# Mutating a nanobody against glycine cleavage system protein H

The target is glycine cleavage system protein H from Antrihabitans.

Target sequence: MATQNWLTVATSTNYFDVPLRISMMPVVAQQIGAVSAVDLPRVGSVVEAGAQCGVVVSAGESTGLYSPVTGRVTIVNDAVSSDPGLAAADPTGAGWLFAVLPSRG

Starting nanobody, numbered sequentially like the target: QVQLVESGGGLVQPGGSLRLSCVDSRSISDYYDRNWYRQAPGKERELVAALSYYGGAYYADSVKGRFTISRDNAKNTVYLQMRDLKPEDTAVYYCNLEDLRDLNYNPWGQGTQVTVSS

Every structure and binding effect here is computed, and none has been measured.

## 1. Position 31

Does changing the nanobody's tyrosine 31 to glutamine, in CDR1, improve predicted binding? Yes. The starting design has no reliable placement on the target, whereas this candidate settles with Gln31 grazing target Ser12. So faint a contact hardly explains the gain, but Gln31 is carried forward.

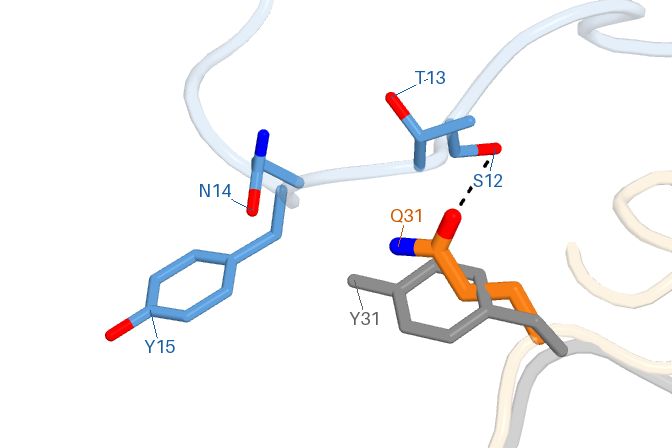
Tyrosine 31 to glutamine near target Ser12 and Tyr15, with the old side chain gray, the new one orange and target residues blue. Each close-up shows one of several predicted models, with close polar atoms joined by dashes; some don't hold up in repeat predictions, and the text doesn't count them.

## 2. Positions 53, 54 and 100

What is your best estimate for tyrosine 53 to tryptophan and tyrosine 54 to isoleucine in CDR2, with leucine 100 to methionine in CDR3? They greatly strengthen binding, by this prediction.

Tyr53 had no steady contact, while Trp53 packs on target Val9 and hydrogen-bonds to its backbone. Ile54 keeps the tyrosine's contacts with target Val9 and Pro68, trading Val69 for Leu7 and Thr8. Met100 still rests on target Pro26, but adds Ala10 and a backbone-to-backbone hydrogen bond with Thr11.

Elsewhere, binder Asp33 gains a hydrogen bond to target Thr8 and binder Ser52 one to the Leu7 backbone, while binder Tyr58 leaves target Gln31. Nonpolar packing and hydrogen bonds probably cooperate to hold this target loop. No mutation can be credited alone, and all three stay.

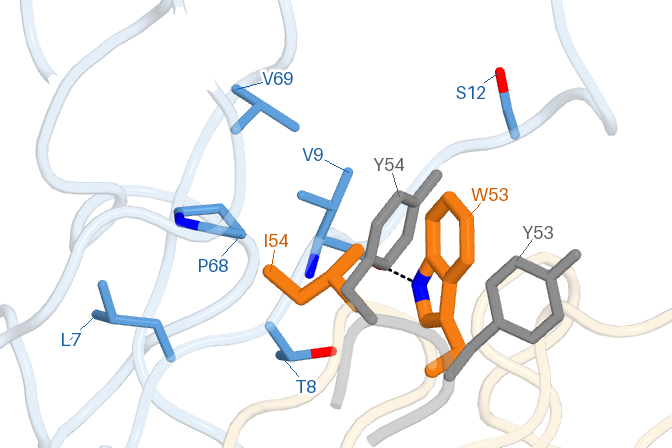
Tyrosine 53 to tryptophan and tyrosine 54 to isoleucine beside target Leu7, Thr8, Val9 and Pro68.

## 3. Positions 57 and 98

Up, down or flat: how do alanine 57 to isoleucine in CDR2 and glutamate 98 to methionine in CDR3 affect predicted binding? Up. Ile57 retains the alanine's backbone bond with target Asn5. Glu98 only brushed target Pro26 and Val27, whereas Met98 packs on Pro26, a nonpolar ring that plausibly suits methionine better than a charge.

Framework Leu47 gains contacts with target Val28 and Gln31, though binder Tyr59 stops packing on target Gln4 and binder Asp61 nears the like-charged target Glu61. Both mutations enter the best design so far.

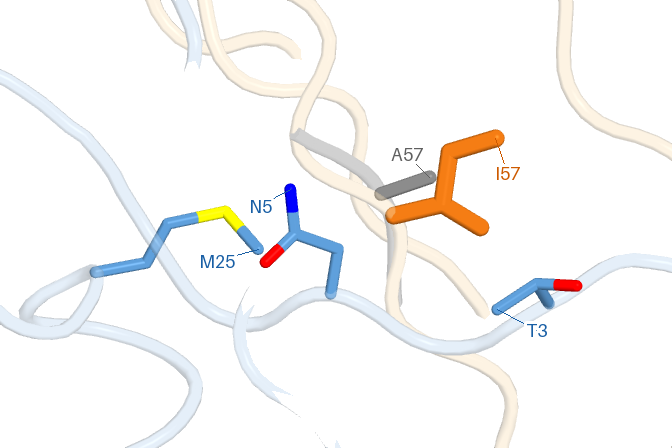
Alanine 57 to isoleucine near target Thr3, Asn5 and Met25.

## 4. Position 35

Does asparagine 35 to glutamine, in CDR1, improve predicted binding? No, it's roughly neutral. Both amides pack on target Val27, so the extra length apparently adds nothing. Asn35 stays.

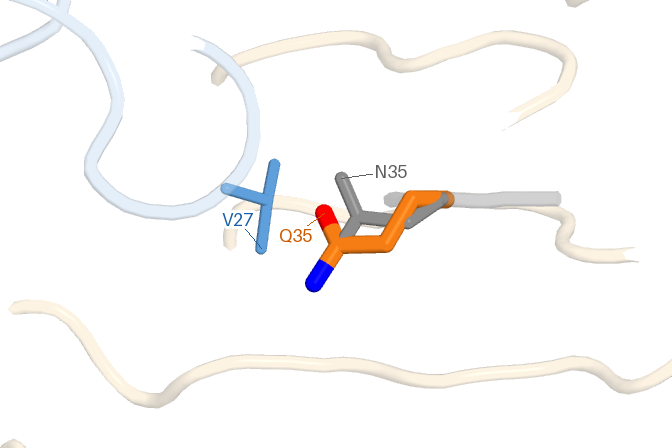
Asparagine 35 to glutamine beside target Val27.

## 5. Positions 53, 54 and 59

Would you expect tryptophan 53 to phenylalanine, isoleucine 54 to leucine and tyrosine 59 to phenylalanine to strengthen, weaken or preserve binding? They weaken it sharply, by this estimate.

Phe53 packs on target Val9 and Phe16, but lacks tryptophan's ring NH and loses the hydrogen bond. Leu54, branched differently, lets go of target Leu7 and Thr8, and binder Met100 loses target Ala10 and Thr11. Phe59 keeps its backbone bond to target Gln4, so suspicion falls on the other two. None is kept.

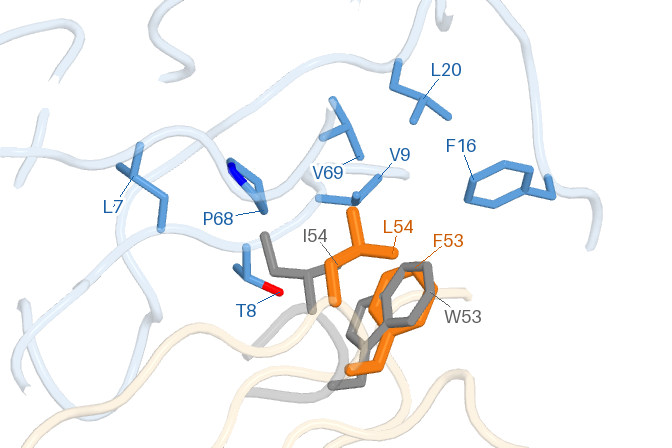
Tryptophan 53 to phenylalanine and isoleucine 54 to leucine among target Leu7, Val9, Phe16 and Pro68.

## 6. Positions 53 and 57

Does predicted binding go up, down or stay flat with tryptophan 53 to tyrosine and isoleucine 57 to lysine? Far down. The candidate has no dependable pose, so its contacts are unknown. Tyrosine may miss tryptophan's bond to target Val9, or lysine may disturb the backbone pairing with target Asn5. Both are dropped.

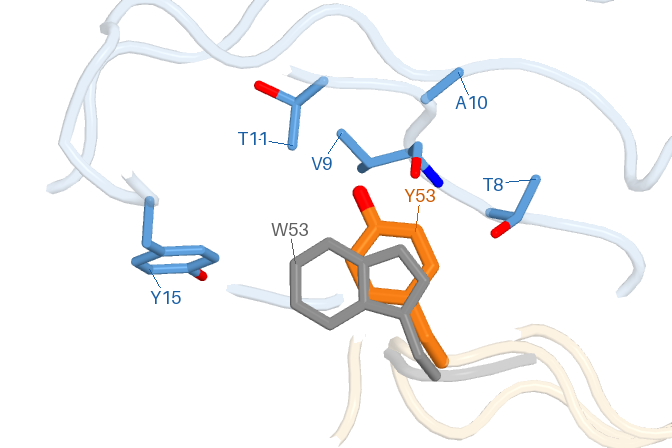
Tryptophan 53 to tyrosine, overlaid on the earlier pose near target Thr8, Val9 and Ala10.

## 7. Position 59

Does tyrosine 59 to glycine, in CDR2, improve predicted binding? No, it changes little. Gly59 makes the same hydrogen bond to target Gln4 through its own backbone, which suggests the ring is dispensable here. With no gain, Tyr59 remains.

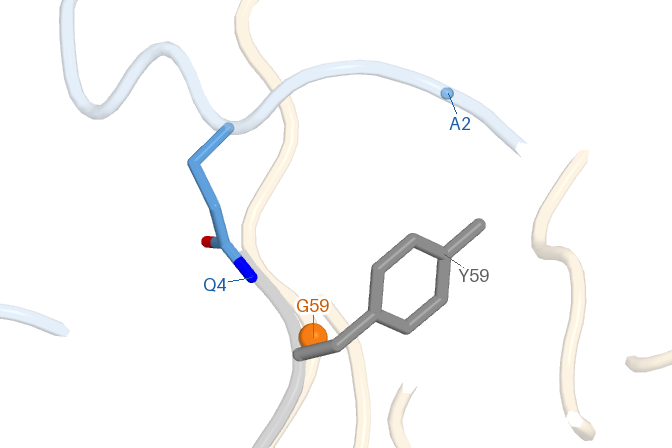
Tyrosine 59 to glycine near target Ala2 and Gln4.

## 8. Positions 57 and 58

How would you estimate the effect of isoleucine 57 to leucine with tyrosine 58 to lysine? Binding is predicted to weaken greatly, and the placement becomes uncertain. Tyr58 packed on target Trp6 and Val28, where a charged chain is probably a poor substitute for a ring. Leu57, at the pairing with target Asn5, may share the blame. Neither stays.

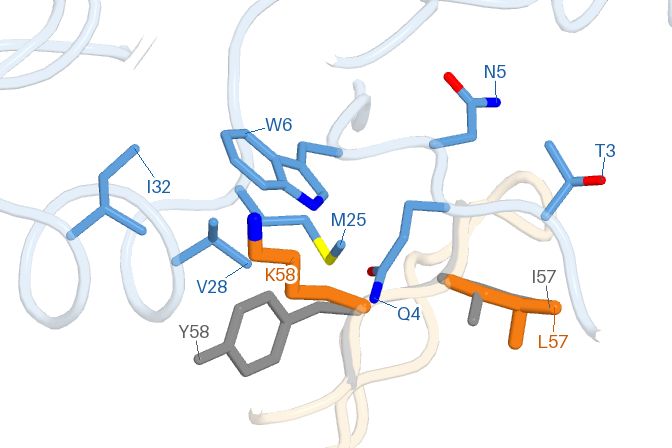
Isoleucine 57 to leucine and tyrosine 58 to lysine, overlaid on the earlier pose by target Asn5, Trp6 and Val28.

## 9. Positions 31 and 52

Up, down or flat for glutamine 31 to asparagine with serine 52 to isoleucine? Steeply down in the prediction, with no trustworthy pose. Binder Gln31 only skimmed target Thr11, but Ser52 bonded to the target's Leu7 backbone while fitting against Thr8 and Met25. Isoleucine is bulkier and has no hydroxyl, making it the likelier cause. The pair is discarded.

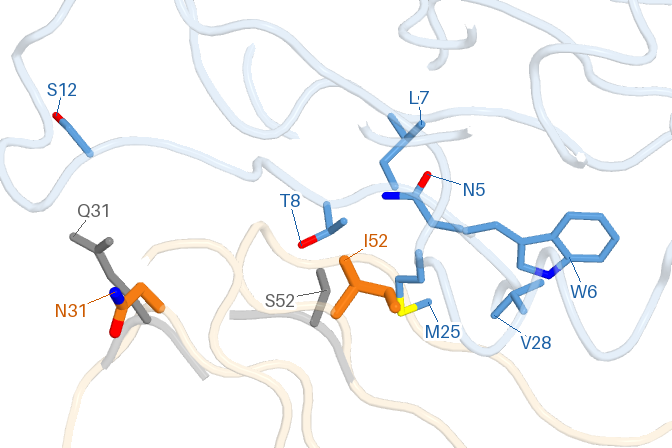
Glutamine 31 to asparagine and serine 52 to isoleucine, overlaid on the earlier pose near target Leu7, Thr8, Ser12 and Met25.

## 10. Position 52

Does serine 52 to arginine improve predicted binding? No, it makes it much worse, and this mutation alone unsettles the pose. Arginine can donate hydrogen bonds, but is probably too large for the space between target Leu7, Thr8 and Met25. Ser52 stays.

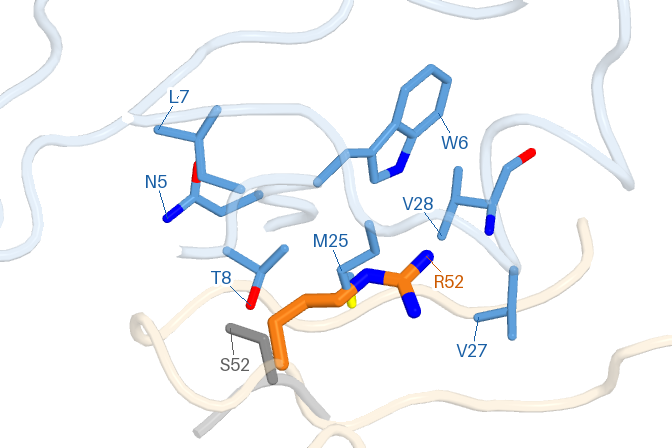
Serine 52 to arginine, overlaid on the earlier pose among target Leu7, Thr8 and Met25.

## 11. Positions 33, 54 and 57

What would you estimate for aspartate 33 to histidine, isoleucine 54 to tyrosine and isoleucine 57 to leucine? Much weaker predicted binding, without a reliable placement. The changes put at risk Asp33's bond to target Thr8, Ile54's packing along target Leu7 to Val9, and Ile57's pairing with target Asn5. Their effects cannot be separated, and all are dropped.

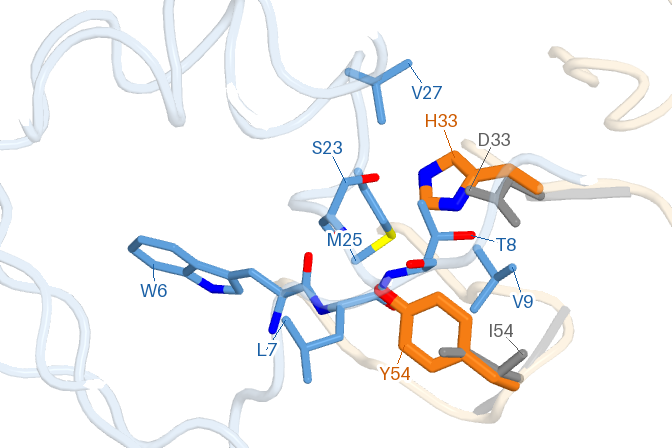
Aspartate 33 to histidine and isoleucine 54 to tyrosine, overlaid on the earlier pose near target Leu7, Thr8 and Val9.

## 12. Positions 52 and 98

Which way does predicted binding move with serine 52 to leucine and methionine 98 to tryptophan? Far down, leaving no settled pose. Leucine cannot supply serine's side-chain bond to target Leu7 and, like isoleucine and arginine, probably crowds the site. Rigid tryptophan may also fit target Pro26 less well than flexible methionine. Neither is adopted.

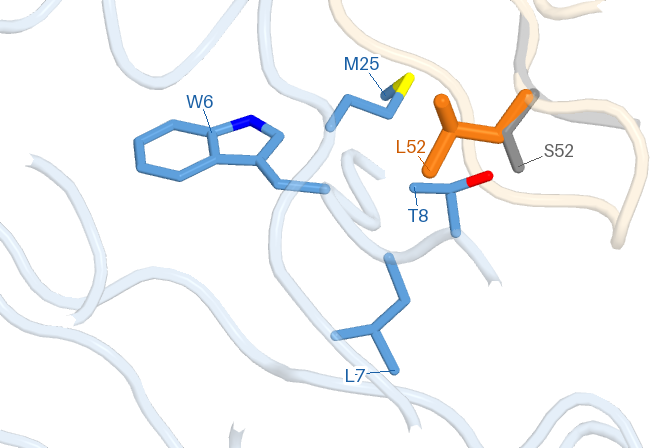
Serine 52 to leucine, overlaid on the earlier pose beside target Leu7, Thr8 and Met25.

## 13. Position 101

Does arginine 101 to asparagine, in CDR3, improve predicted binding? No, it stays about level. Arg101 brushed target Thr11 and Ser12, while Asn101 hydrogen-bonds to Thr11. Such a bond may merely replace one to water. Arg101 is retained.

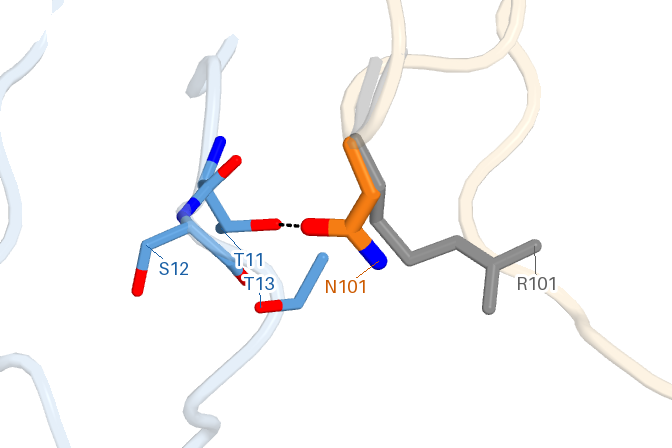
Arginine 101 to asparagine near target Thr11, Ser12 and Thr13.

## 14. Positions 51 and 56

Would you expect leucine 51 to isoleucine and glycine 56 to aspartate, both in CDR2, to strengthen, weaken or preserve binding? They weaken it greatly, by this estimate, and the pose becomes unreliable. Leu51 lightly touched target Met25, and Gly56 lay just against target Asn5, Leu7 and Met25. Adding a charged side chain seems the harsher change, though this pair cannot establish that. Both are set aside.

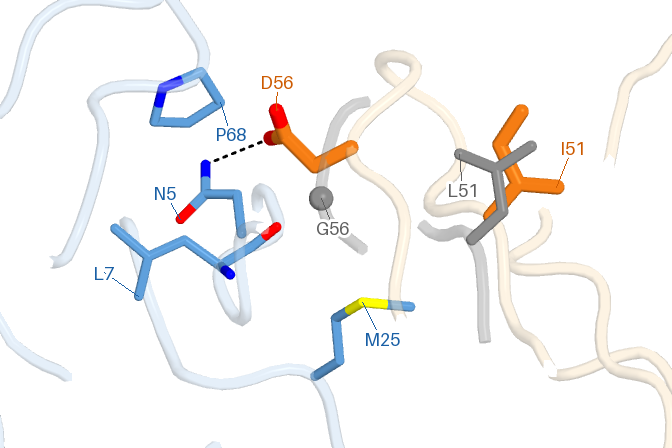
Leucine 51 to isoleucine and glycine 56 to aspartate near target Asn5, Leu7 and Met25.

## 15. Positions 31 and 100

Up, down or flat in predicted binding for glutamine 31 to tyrosine and methionine 100 to leucine, both starting residues? Down. Binder Tyr31 packs on target Phe16, where glutamine only grazed Thr11. Leu100 touches target Thr8 and Ala10, but loses methionine's packing on Val9 and Pro26 and the backbone bond with Thr11. Binder Leu47 also loses its bond to target Gln31.

Methionine's unbranched reach may matter, but either reversion could be responsible. Gln31 and Met100 remain in the binder.

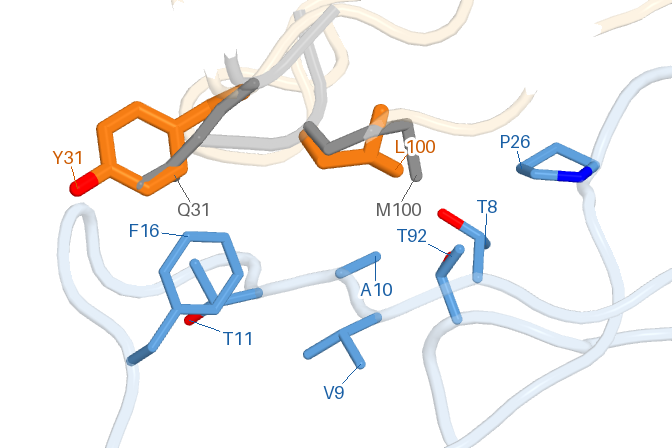
Glutamine 31 to tyrosine and methionine 100 to leucine near target Ala10, Thr11, Phe16 and Pro26.

## 16. Positions 58 and 59

Do tyrosine 58 to phenylalanine and tyrosine 59 to phenylalanine improve predicted binding? No, they are roughly neutral. Phe58 keeps target Trp6 and Val28 and adds Gln31, while Phe59 keeps the backbone bond to target Gln4. Binder Ile57 gains target Ala2 as Met100 loses target Val9. Neither hydroxyl appears necessary, but the tyrosines stay.

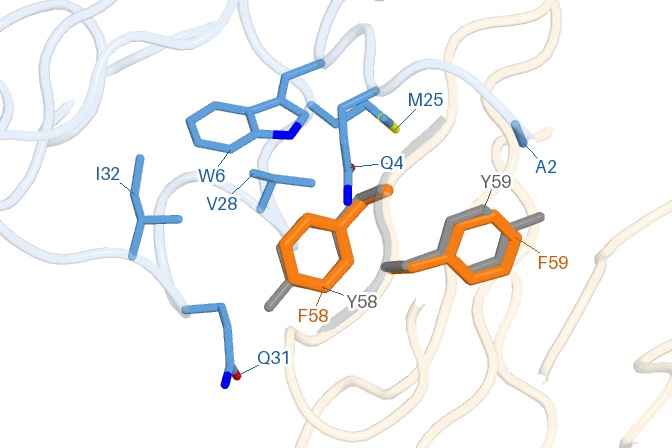
Tyrosines 58 and 59 to phenylalanine beside target Gln4, Trp6, Val28 and Gln31.

## 17. Position 56

What is your estimate for glycine 56 to aspartate alone? It sharply weakens predicted binding and leaves the placement in doubt, so it can account for candidate 14 without any change at position 51. Aspartate may press a charge against target Leu7 and Met25, or strain a turn that needs glycine's flexibility. Gly56 stays.

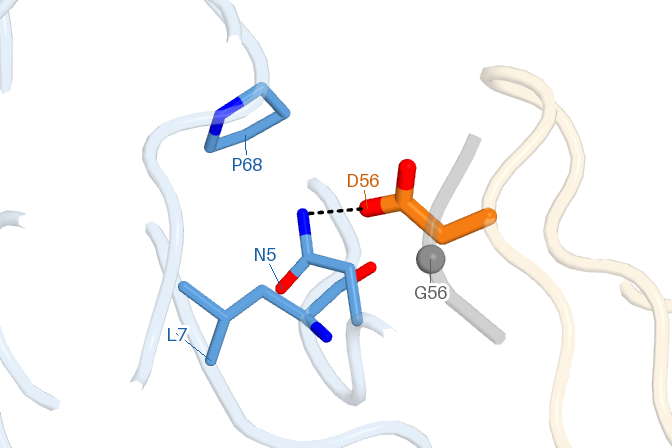
Glycine 56 to aspartate near target Asn5, Leu7 and Pro68.

## What does this target want from a binder?

The best design overall is candidate 3, carrying Gln31, Trp53, Ile54, Ile57, Met98 and Met100. Its modelled interface is confident, and its predicted binding is far better than the starting design's.

Final sequence: QVQLVESGGGLVQPGGSLRLSCVDSRSISDQYDRNWYRQAPGKERELVAALSWIGGIYYADSVKGRFTISRDNAKNTVYLQMRDLKPEDTAVYYCNLMDMRDLNYNPWGQGTQVTVSS

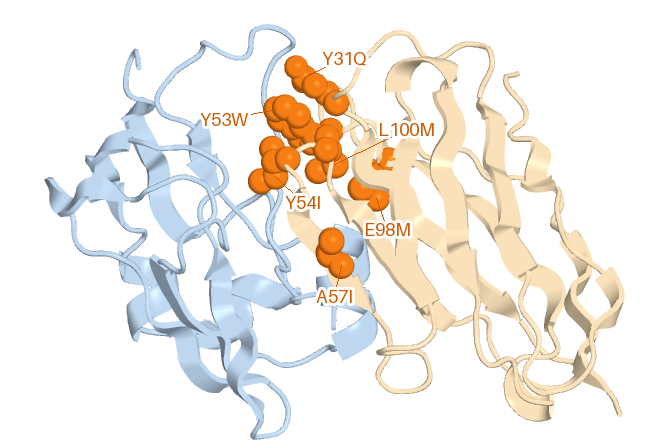
The whole final complex, with the target pale blue, the binder pale orange and side chains that differ from the start as orange spheres.

The predictions favor a binder that follows the target's loop from Gln4 to Thr11. Binder positions 57, 59 and 100 hydrogen-bond to it through their backbones, while Asp33, Ser52 and Trp53 do so through their side chains. Position 52 suits a small hydroxyl, 53 an aromatic hydrogen-bond donor, 54 a branched isoleucine and 56 glycine.

Around the target's helix, they favor nonpolar cover: binder Met98 and Met100 on Pro26, Leu47 on Val27 and Val28, and an aromatic ring at 58 on Trp6 and Val28. Most of these preferences rest on grouped mutations. Binder positions 35, 59 and 101 tolerate the changes tried, and glutamine is preferred to tyrosine at 31 for reasons the contacts leave unclear.

The clearest things to avoid are bulk at binder position 52 and aspartate at 56. Replacing Trp53 or Ile54, or putting lysine at 57 or 58, also accompanies large predicted losses, though only in combination with other changes.